# Mutational analysis of a minibinder against a Rhizoctonia solani DRBM domain-containing protein

The target was a DRBM domain-containing protein from Rhizoctonia solani.

Target sequence: MASFYTRAYTPNRSSQYRDQLNIWCDRIGIAHIQFDSTLTGHYDDQGRQLHQASPIFPSVVSYAARGRSQEEAYRASCSLIPWDRLRMRPESIAYEFQTCSDGSILATPFLMSYGQYAPLTNIVGWGTSRRSAEERAAEMLLCSGHYCFTN

Starting minibinder: MLELIKRIERIMKNLVKTTNWDDEDDVKLAVRQNKILVRFFVMAVEYFIENLEPSEDELEAVEQLIENVKEIVKEVKRKVKEFLKKKRSQ

This is the structural model for those sequences.
């Protein structure tokens, strides 16, 4: 079975792949994955115009911060994160803490969500409607096994 | 996928090392972060085993990482228990 967490949430194949993806997002505490969907200049074998869809993943690694203590570094990083814009909650973000050579602590946030630890530039769904392109992209994402973990 | 699982385990080890176990705010943060990291670890391991057909060597590596994470969780529990005992005796 090549589906992402589908056995835990979806017992049969009648469920939409976007719905399965959303269940996973809810389970790990991140916002539902949105898709960048566009009508293209490409056509299928029957002359029908194709839509393409790509998942949109936020990145949080750039909000790293230093502090004299682990808690101070954590708070500084959290103050940089645009929680509302990213539709994220603190429970969905883990931190890597490292002691720097000067004794300060570096706090680097990361997500267990798609695309952040591996470039998912190859996850593109195609279809003759926006919805079918997004379903194909969601299926590909579920089957890829990628997790959002950034460096 | 195995590299992600290894990275989560390393991050959990470092959390214990960087925490000031005498400071209440650090201890609270470590508990919250340990909980999140365990969830991430379990999700990554489940996905790897169920979907990516790991080799026998990869399965052995994952089994060792699971044992390591279990020991880290036990260590966090011991540290919290010690902190709480000190706090009550003050």
């Amino acid at each position: 079975m090549a589906s992402f967490y589908t056995r835990a949430y979806t017992p049969n194949r009648s469920s939409q792949y976007r719905d399965q993806l959303n269940i996973w997002c809810d389970r790990i505490g991140i916002a539902h994955i949105q898709f960048d969907s566009t009508l293209t200049g490409h056509y299928d074998d029957q002359g029908r115009q194709l839509h393409q869809a790509s998942p949109i993943f936020p990145s949080v690694v750039s909000y790293a911060a230093r502090g004299r203590s682990q808690e101070e570094a954590y708070r500084a990083s959290c103050s940089l994160i645009p929680w509302d814009r990213l539709r994220m909650r603190p429970e969905s973000i883990a931190y890597e803490f490292q002691t720097c050579s000067d004794g300060s602590i570096l706090a680097t946030p990361f997500l267990m969500s798609y695309g952040q630890y591996a470039p998912l530039t190859n996850i593109v769904g195609w279809g003759t409607s926006r919805r079918s392109a997004e379903e194909r992209a969601a299926e590909m994402l579920l089957c890829s096994g990628h997790y959002c973990f950034t460096n | 996928m195995l590299e992600l699982i290894k990275r989560i385990e390393r991050i959990m080890k470092n959390l214990v090392k960087t925490t000031n176990w005498d400071d209440e705010d650090d201890v609270k943060l470590a508990v919250r972060q340990n909980k999140i990291l365990v969830r991430f670890f379990v999700m990554a391991v489940e996905y790897f085993i169920e979907n990516l057909e790991p080799s026998e060597d990869e399965l052995e590596a994952v089994e060792q990482l699971i044992e390591n994470v279990k020991e880290i969780v036990k260590e966090v529990k011991r540290k919290v228990k010690e902190f709480l005992k000190k706090k009550r005796s003050q």

All structures and changes in binding described here were computed, not measured.

## T19H+L29F

The binder's loop residue Thr19 hydrogen-bonded to target Gln70, while its Leu29, in helix 2, lay against target Gln70, Glu71, Tyr74 and Phe97. Predicted engagement of the target by the T19H+L29F variant waned sharply. No reliable pose emerged, although either ring may have crowded the Gln70 region.

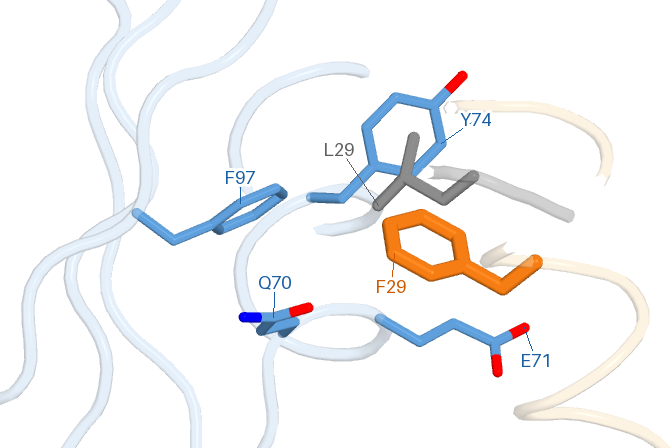
L29F beside target Gln70, Glu71, Tyr74 and Phe97, with the old side chain gray, the new one orange and target residues blue. In every panel, a dashed line is a polar contact in that particular model; the text follows the consensus of the predictions, so the two can differ.

## Y47S+E53D

Binder Tyr47, in helix 2, grazed target Leu142, Ser144 and Gly145; binder Glu53, in a loop, had no lasting contact. This design was predicted to bind about as strongly as the parent sequence, which was retained. Ser47 met target Phe149 and Asp53 remained free, suggesting that neither position contributed much in this pose.

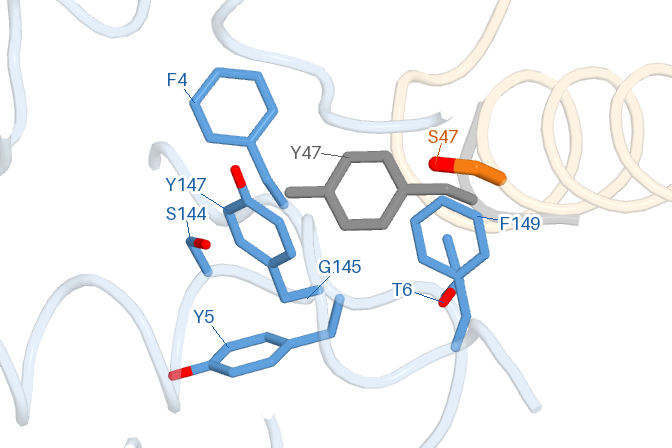
Y47S with nearby target residues, including Ser144, Gly145 and Phe149.

## R7Y+T19L

Binder Arg7, in helix 1, formed a salt bridge with target Glu96, and binder Thr19 bonded to target Gln70. The two mutations greatly destabilized the modelled complex. Its pose was uncertain, but losing the charge and the threonine hydroxyl could each have weakened a polar anchor.

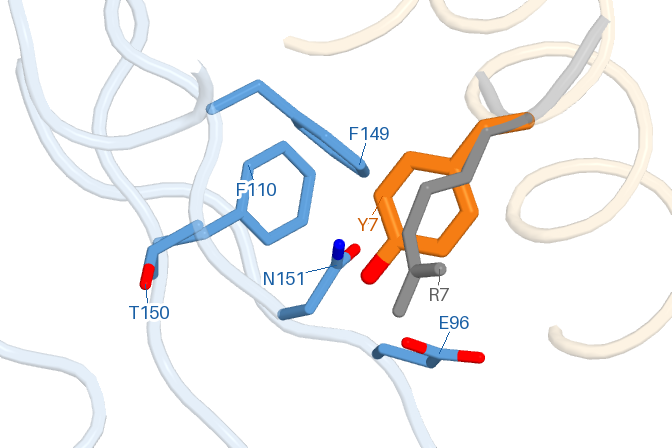
R7Y laid onto the earlier pose, near target Glu96 and Phe110.

## E3Q+L4N

Early in binder helix 1, Glu3 had no persistent partner and Leu4 rested against target Met112, Tyr117 and Phe149. With E3Q+L4N, predicted binding went up, and this design became the parent sequence.

The binder shifted. Its Gln3 met target Asp36, and its Asn4 lay against target Phe57 and hydrogen-bonded to the backbone of Pro55 and Phe57. Binder Met1 reached target Thr121 and binder Arg7 bonded to target Phe57 and Ser59, while binder Phe40 left target Ala94 and Phe110. Removing a negative charge near Asp36 and offering an amide to the target backbone may both have favored this arrangement.

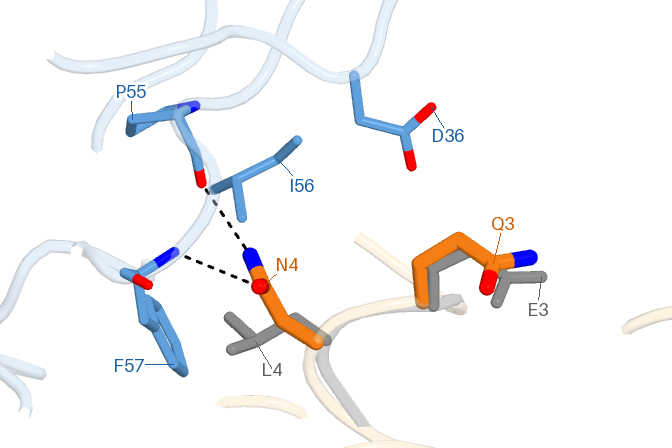
E3Q+L4N near target Asp36, Pro55, Ile56 and Phe57, with the old binder laid onto the new pose.

## N14Q+L37R

Binder Asn14, in helix 1, skimmed target Glu96 and Phe97, and binder Leu37, in helix 2, skimmed target Ala94, Phe110 and Met112. Predicted binding was down substantially. Gln14 remained marginal, while Arg37 bonded to the backbone of target Tyr95. That bond perhaps failed to repay the cost of placing a charge in a nonpolar patch.

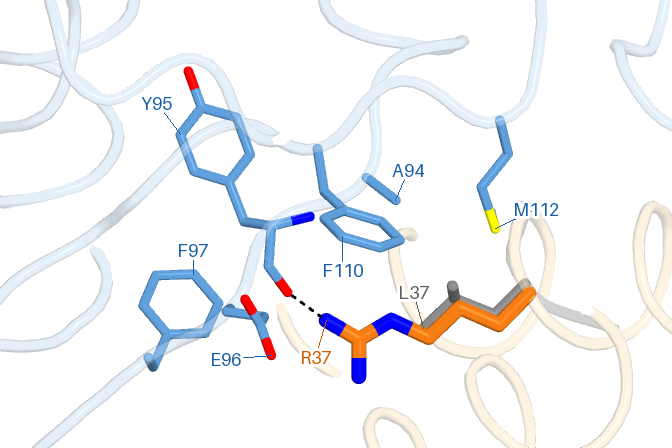
L37R among target Ala94, Tyr95, Phe110 and Met112.

## L15V+M43R

Binder Leu15, in helix 1, contacted target Phe97, and binder Met43, in helix 2, contacted target Pro119. Computed engagement by the L15V+M43R variant fell steeply. Val15 still reached Phe97, but Arg43 only brushed target Pro119 and Thr121, and binder Thr18 lost target Gln98. Poorer packing against the proline, or valine's low helix propensity, could have been responsible.

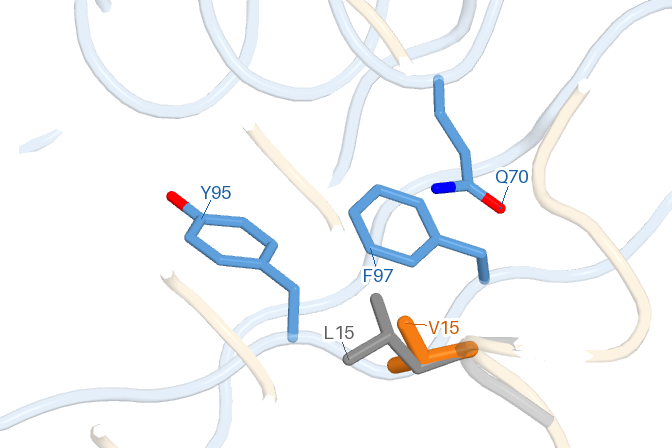
L15V beside target Gln70, Tyr95 and Phe97.

## N4L+L29T

Binder Asn4 bonded to the backbone of target Pro55 and Phe57, and binder Leu29 lay against target Gln70, Tyr74 and Phe97. This design was predicted to bind far more weakly than the parent sequence. The pose shifted, leaving Leu4 grazing target Met112 and Tyr114, while Thr29 traded Gln70 for a hydrogen bond to target Glu71. Binder Met1, Gln3 and Arg7 also lost contacts, possibly because leucine could not supply the asparagine's anchoring bonds.

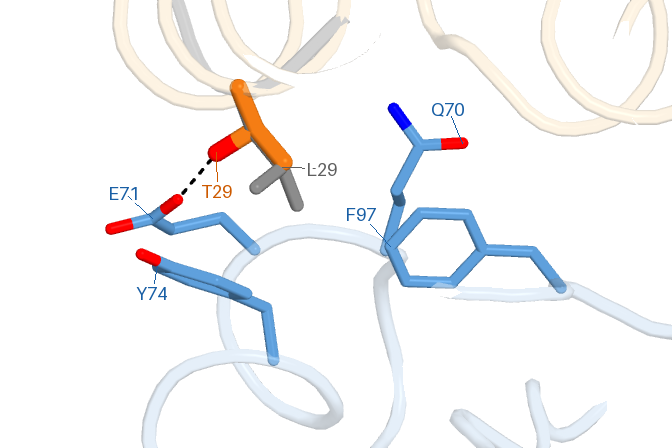
L29T near target Gln70, Glu71, Tyr74 and Phe97, with the old binder laid onto the new pose.

## D26N+Q33V

In binder helix 2, Asp26 and Gln33 hydrogen-bonded to the backbone of target Glu71 and Tyr95, respectively. Replacing them severely destabilized the predicted complex. No trustworthy pose was obtained; valine's inability to form a side-chain hydrogen bond was one plausible cause, and the lost charge another.

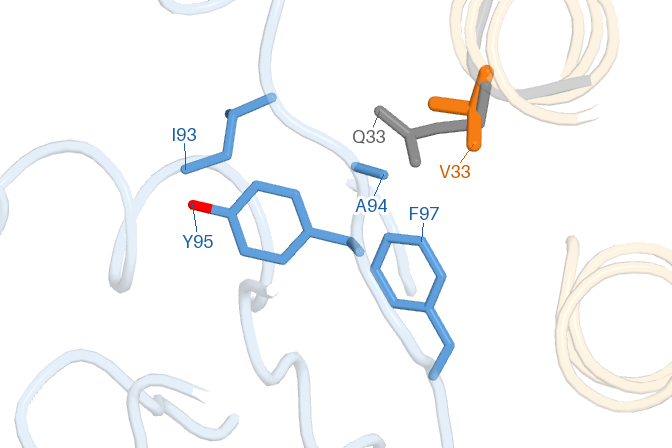
Q33V laid onto the earlier pose, near target Ala94, Tyr95 and Phe97.

## N4L+M43V

Binder Asn4 held the target backbone at Pro55 and Phe57, while binder Met43 rested against target Pro119. When both were mutated, expected binding went down sharply. The binder moved, placing Leu4 against target Met112 and Tyr117 and Val43 against Met112. Its Arg7 regained target Glu96, but these contacts, reminiscent of the starting pose, apparently did not replace those lost near the N-terminus.

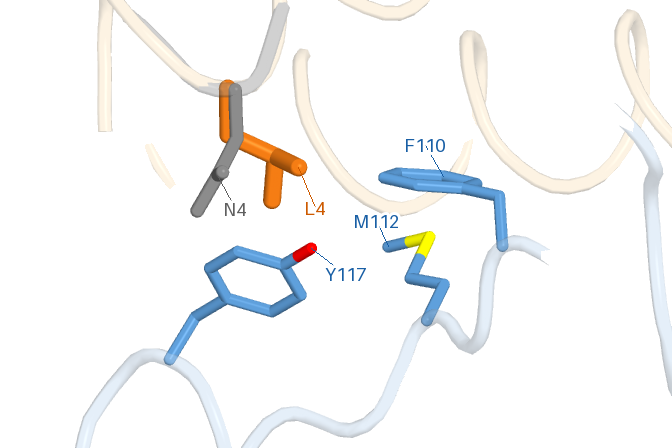
N4L near target Phe110, Met112 and Tyr117, with the old binder laid onto the new pose.

## N4L+R32K

Here, mutation of the backbone-bonding binder Asn4 accompanied that of binder Arg32, in helix 2, which lightly contacted target Glu71 and Tyr74. Predicted binding was far down. Lys32 found no stable partner, and Leu4 settled against target Phe110 and Met112 in a shifted pose. The same N-terminal losses had followed N4L with each companion mutation, implicating Asn4 as an anchor, although it was never changed alone.

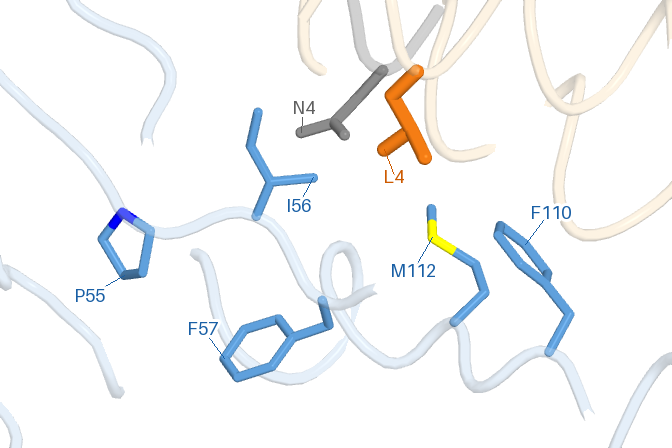
N4L with target Pro55, Ile56, Phe57, Phe110 and Met112.

## A30M+Q33M

In binder helix 2, Ala30 grazed target Gln70, while Gln33 contacted target Ala94 and Tyr95 and bonded to the latter's backbone. Modelled engagement by the A30M+Q33M variant waned. Met30 made no lasting contact, and Met33 lay against target Tyr74, Ala94 and Tyr95 without the hydrogen bond. As with Q33V, the result was consistent with a preference for a polar amide here.

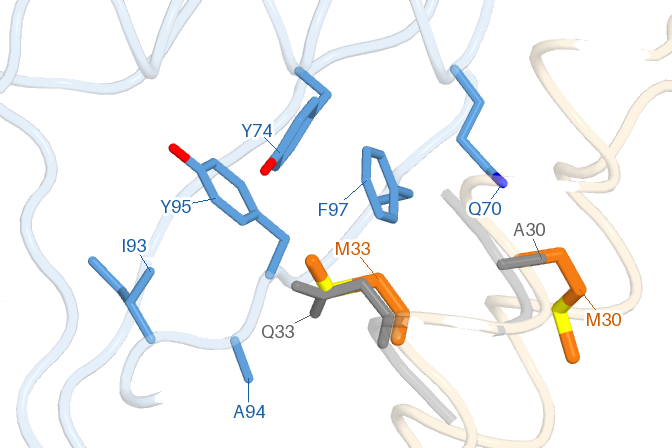
A30M+Q33M near target Gln70, Tyr74, Ala94 and Tyr95.

## L15A+T18Y

In binder helix 1, Leu15 and Thr18 both contacted target Phe97; Thr18 also met target Gln98 and bonded to Gln70. This design was predicted to bind much more weakly than the parent sequence. Ala15 lost contact, Tyr18 kept only a bond from its backbone to Gln70, and binder Thr19 lost its own backbone bond there. Uncovering Phe97 and disturbing the Gln70 network probably both contributed.

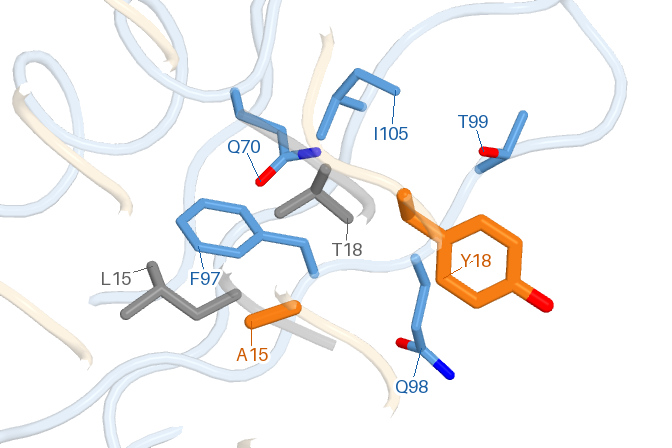
L15A+T18Y beside target Gln70, Phe97 and Gln98.

## A30V+L52E

Binder Ala30 lay at the fringe of target Gln70, and the binder's loop residue Leu52 rested against target Gln52 and Val124. The mutations strongly destabilized the computed complex. Neither new residue held a contact, and binder Asn4 and Ile8 lost target Phe57. Glutamate was presumably a poor partner for the nonpolar Val124, though the distant losses had no clear explanation.

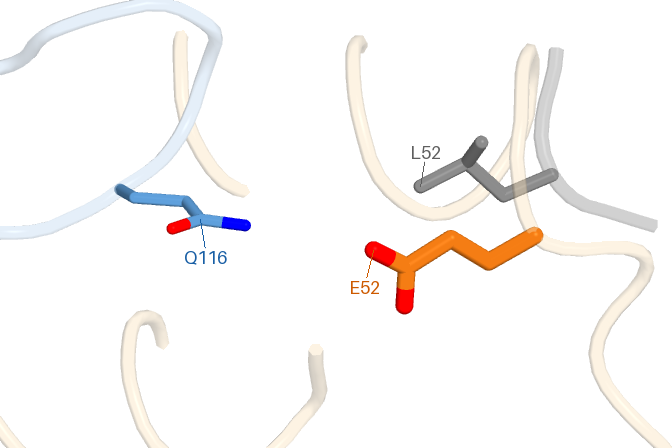
L52E with target Gln116, the old binder laid onto the new pose.

## L15W+I36Y

Binder Leu15 contacted target Phe97, and binder Ile36, in helix 2, contacted target Glu91. With L15W+I36Y, predicted binding dropped considerably. Tyr36 kept Glu91, and Trp15 spread across target Gln70, Tyr95 and Phe97, bonding to the Tyr95 backbone. However, binder Leu29 lost Gln70 and binder Thr18 lost target Gln98, suggesting that added bulk displaced neighboring contacts.

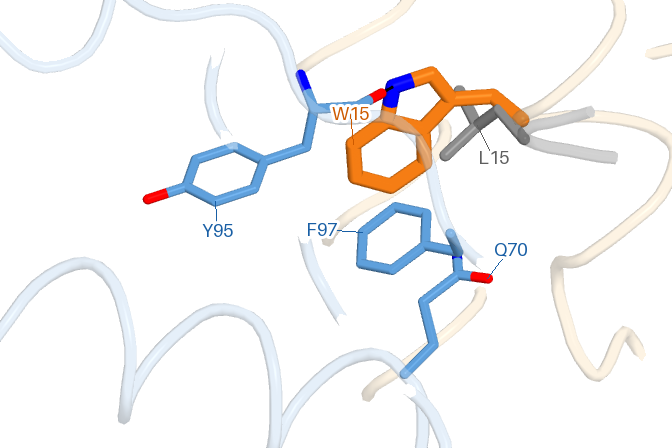
L15W against target Gln70, Tyr95 and Phe97.

## R7I+E53D

Binder Arg7 bonded to target Ser59 and the Phe57 backbone, and binder Glu53 now bonded to target His42. Predicted binding was up, and both mutations were carried forward. Ile7 lay against target Phe110, Asp53 kept His42, and binder Arg10 gained a salt bridge with target Glu96. Compact nonpolar packing at position 7 was a plausible explanation, although the shorter acid could also have helped. The earlier R7Y had involved a bulkier residue, another parent and a mutated Thr19.

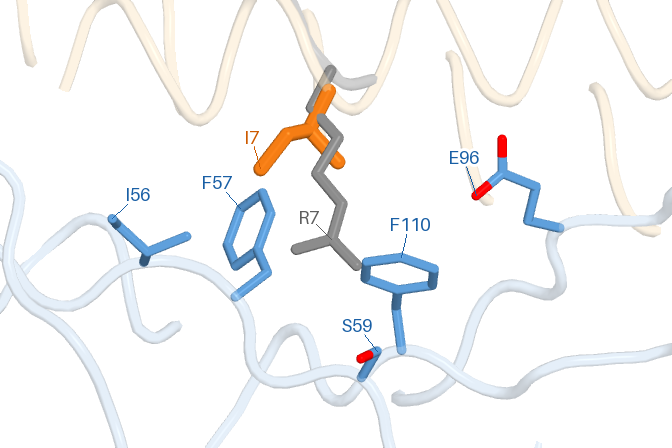
R7I among target Ile56, Phe57, Ser59, Glu96 and Phe110.

## M43H+Y47H

In binder helix 2, Met43 contacted target Pro119, and Tyr47 now contacted target Asn122 and Val124. Predicted engagement by the M43H+Y47H variant intensified, and it became the parent sequence. His43 kept Pro119 and His47 kept Asn122, while binder Phe40 and Ala44 gained target Pro119 and Thr121, respectively. The compact rings may have let the helix seat more closely, but their contributions were not separated.

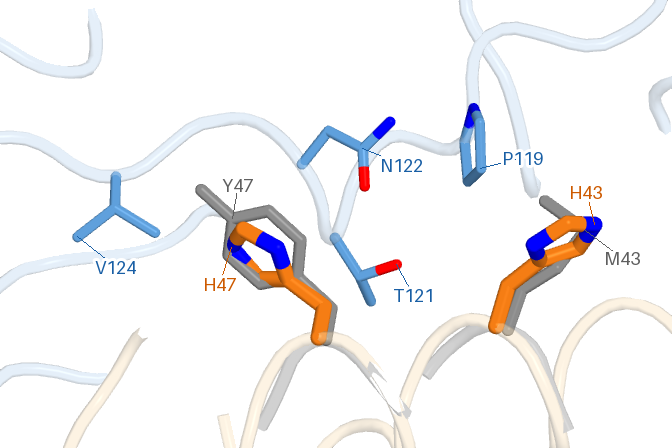
M43H+Y47H beside target Pro119, Thr121, Asn122 and Val124.

## Final design and target preferences

The best design carried E3Q+L4N+R7I+M43H+Y47H+E53D and was predicted, with a confidently modelled interface, to bind far more strongly than the starting sequence.

Final sequence: MLQNIKIIERIMKNLVKTTNWDDEDDVKLAVRQNKILVRFFVHAVEHFIENLDPSEDELEAVEQLIENVKEIVKEVKRKVKEFLKKKRSQ

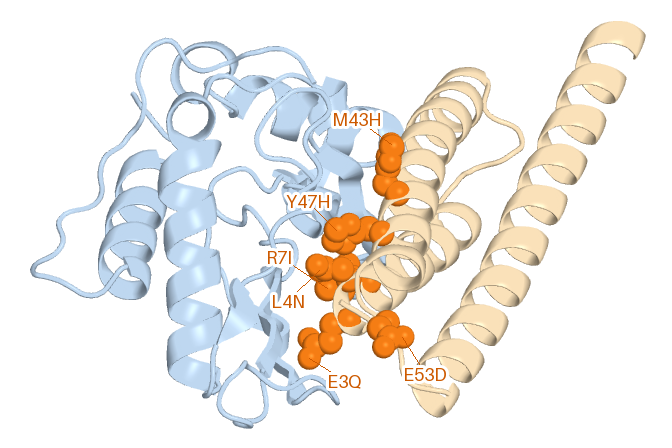
The final complex, with the target pale blue, the binder pale orange and mutated side chains as orange spheres.

Although mutations were always paired, the predictions favored a consistent arrangement. Binder helix 1 was best served by amides at positions 3 and 4, facing target Asp36 and the Pro55–Phe57 backbone, and by aliphatic residues at 7 and 11 against target Phe110. Binder Arg10 supplied the countercharge for target Glu96.

Centrally, the models favored leucines at binder positions 15 and 29 against target Phe97, threonines at 18 and 19 for target Gln70, and binder Asp26 and Gln33 bonding to the target backbone. Farther along, they favored binder Phe40, His43 and His47 against the target's Pro119–Asn122 stretch, binder Leu52 against target Val124, and an acid at binder position 53 for target His42.

The predictions argued against leucine at binder position 4, charges at 37, 43 or 52, resizing Leu15, enlarging residues around target Gln70, and exchanging the hydrogen bonds of binder Thr19 or Gln33 for nonpolar bulk.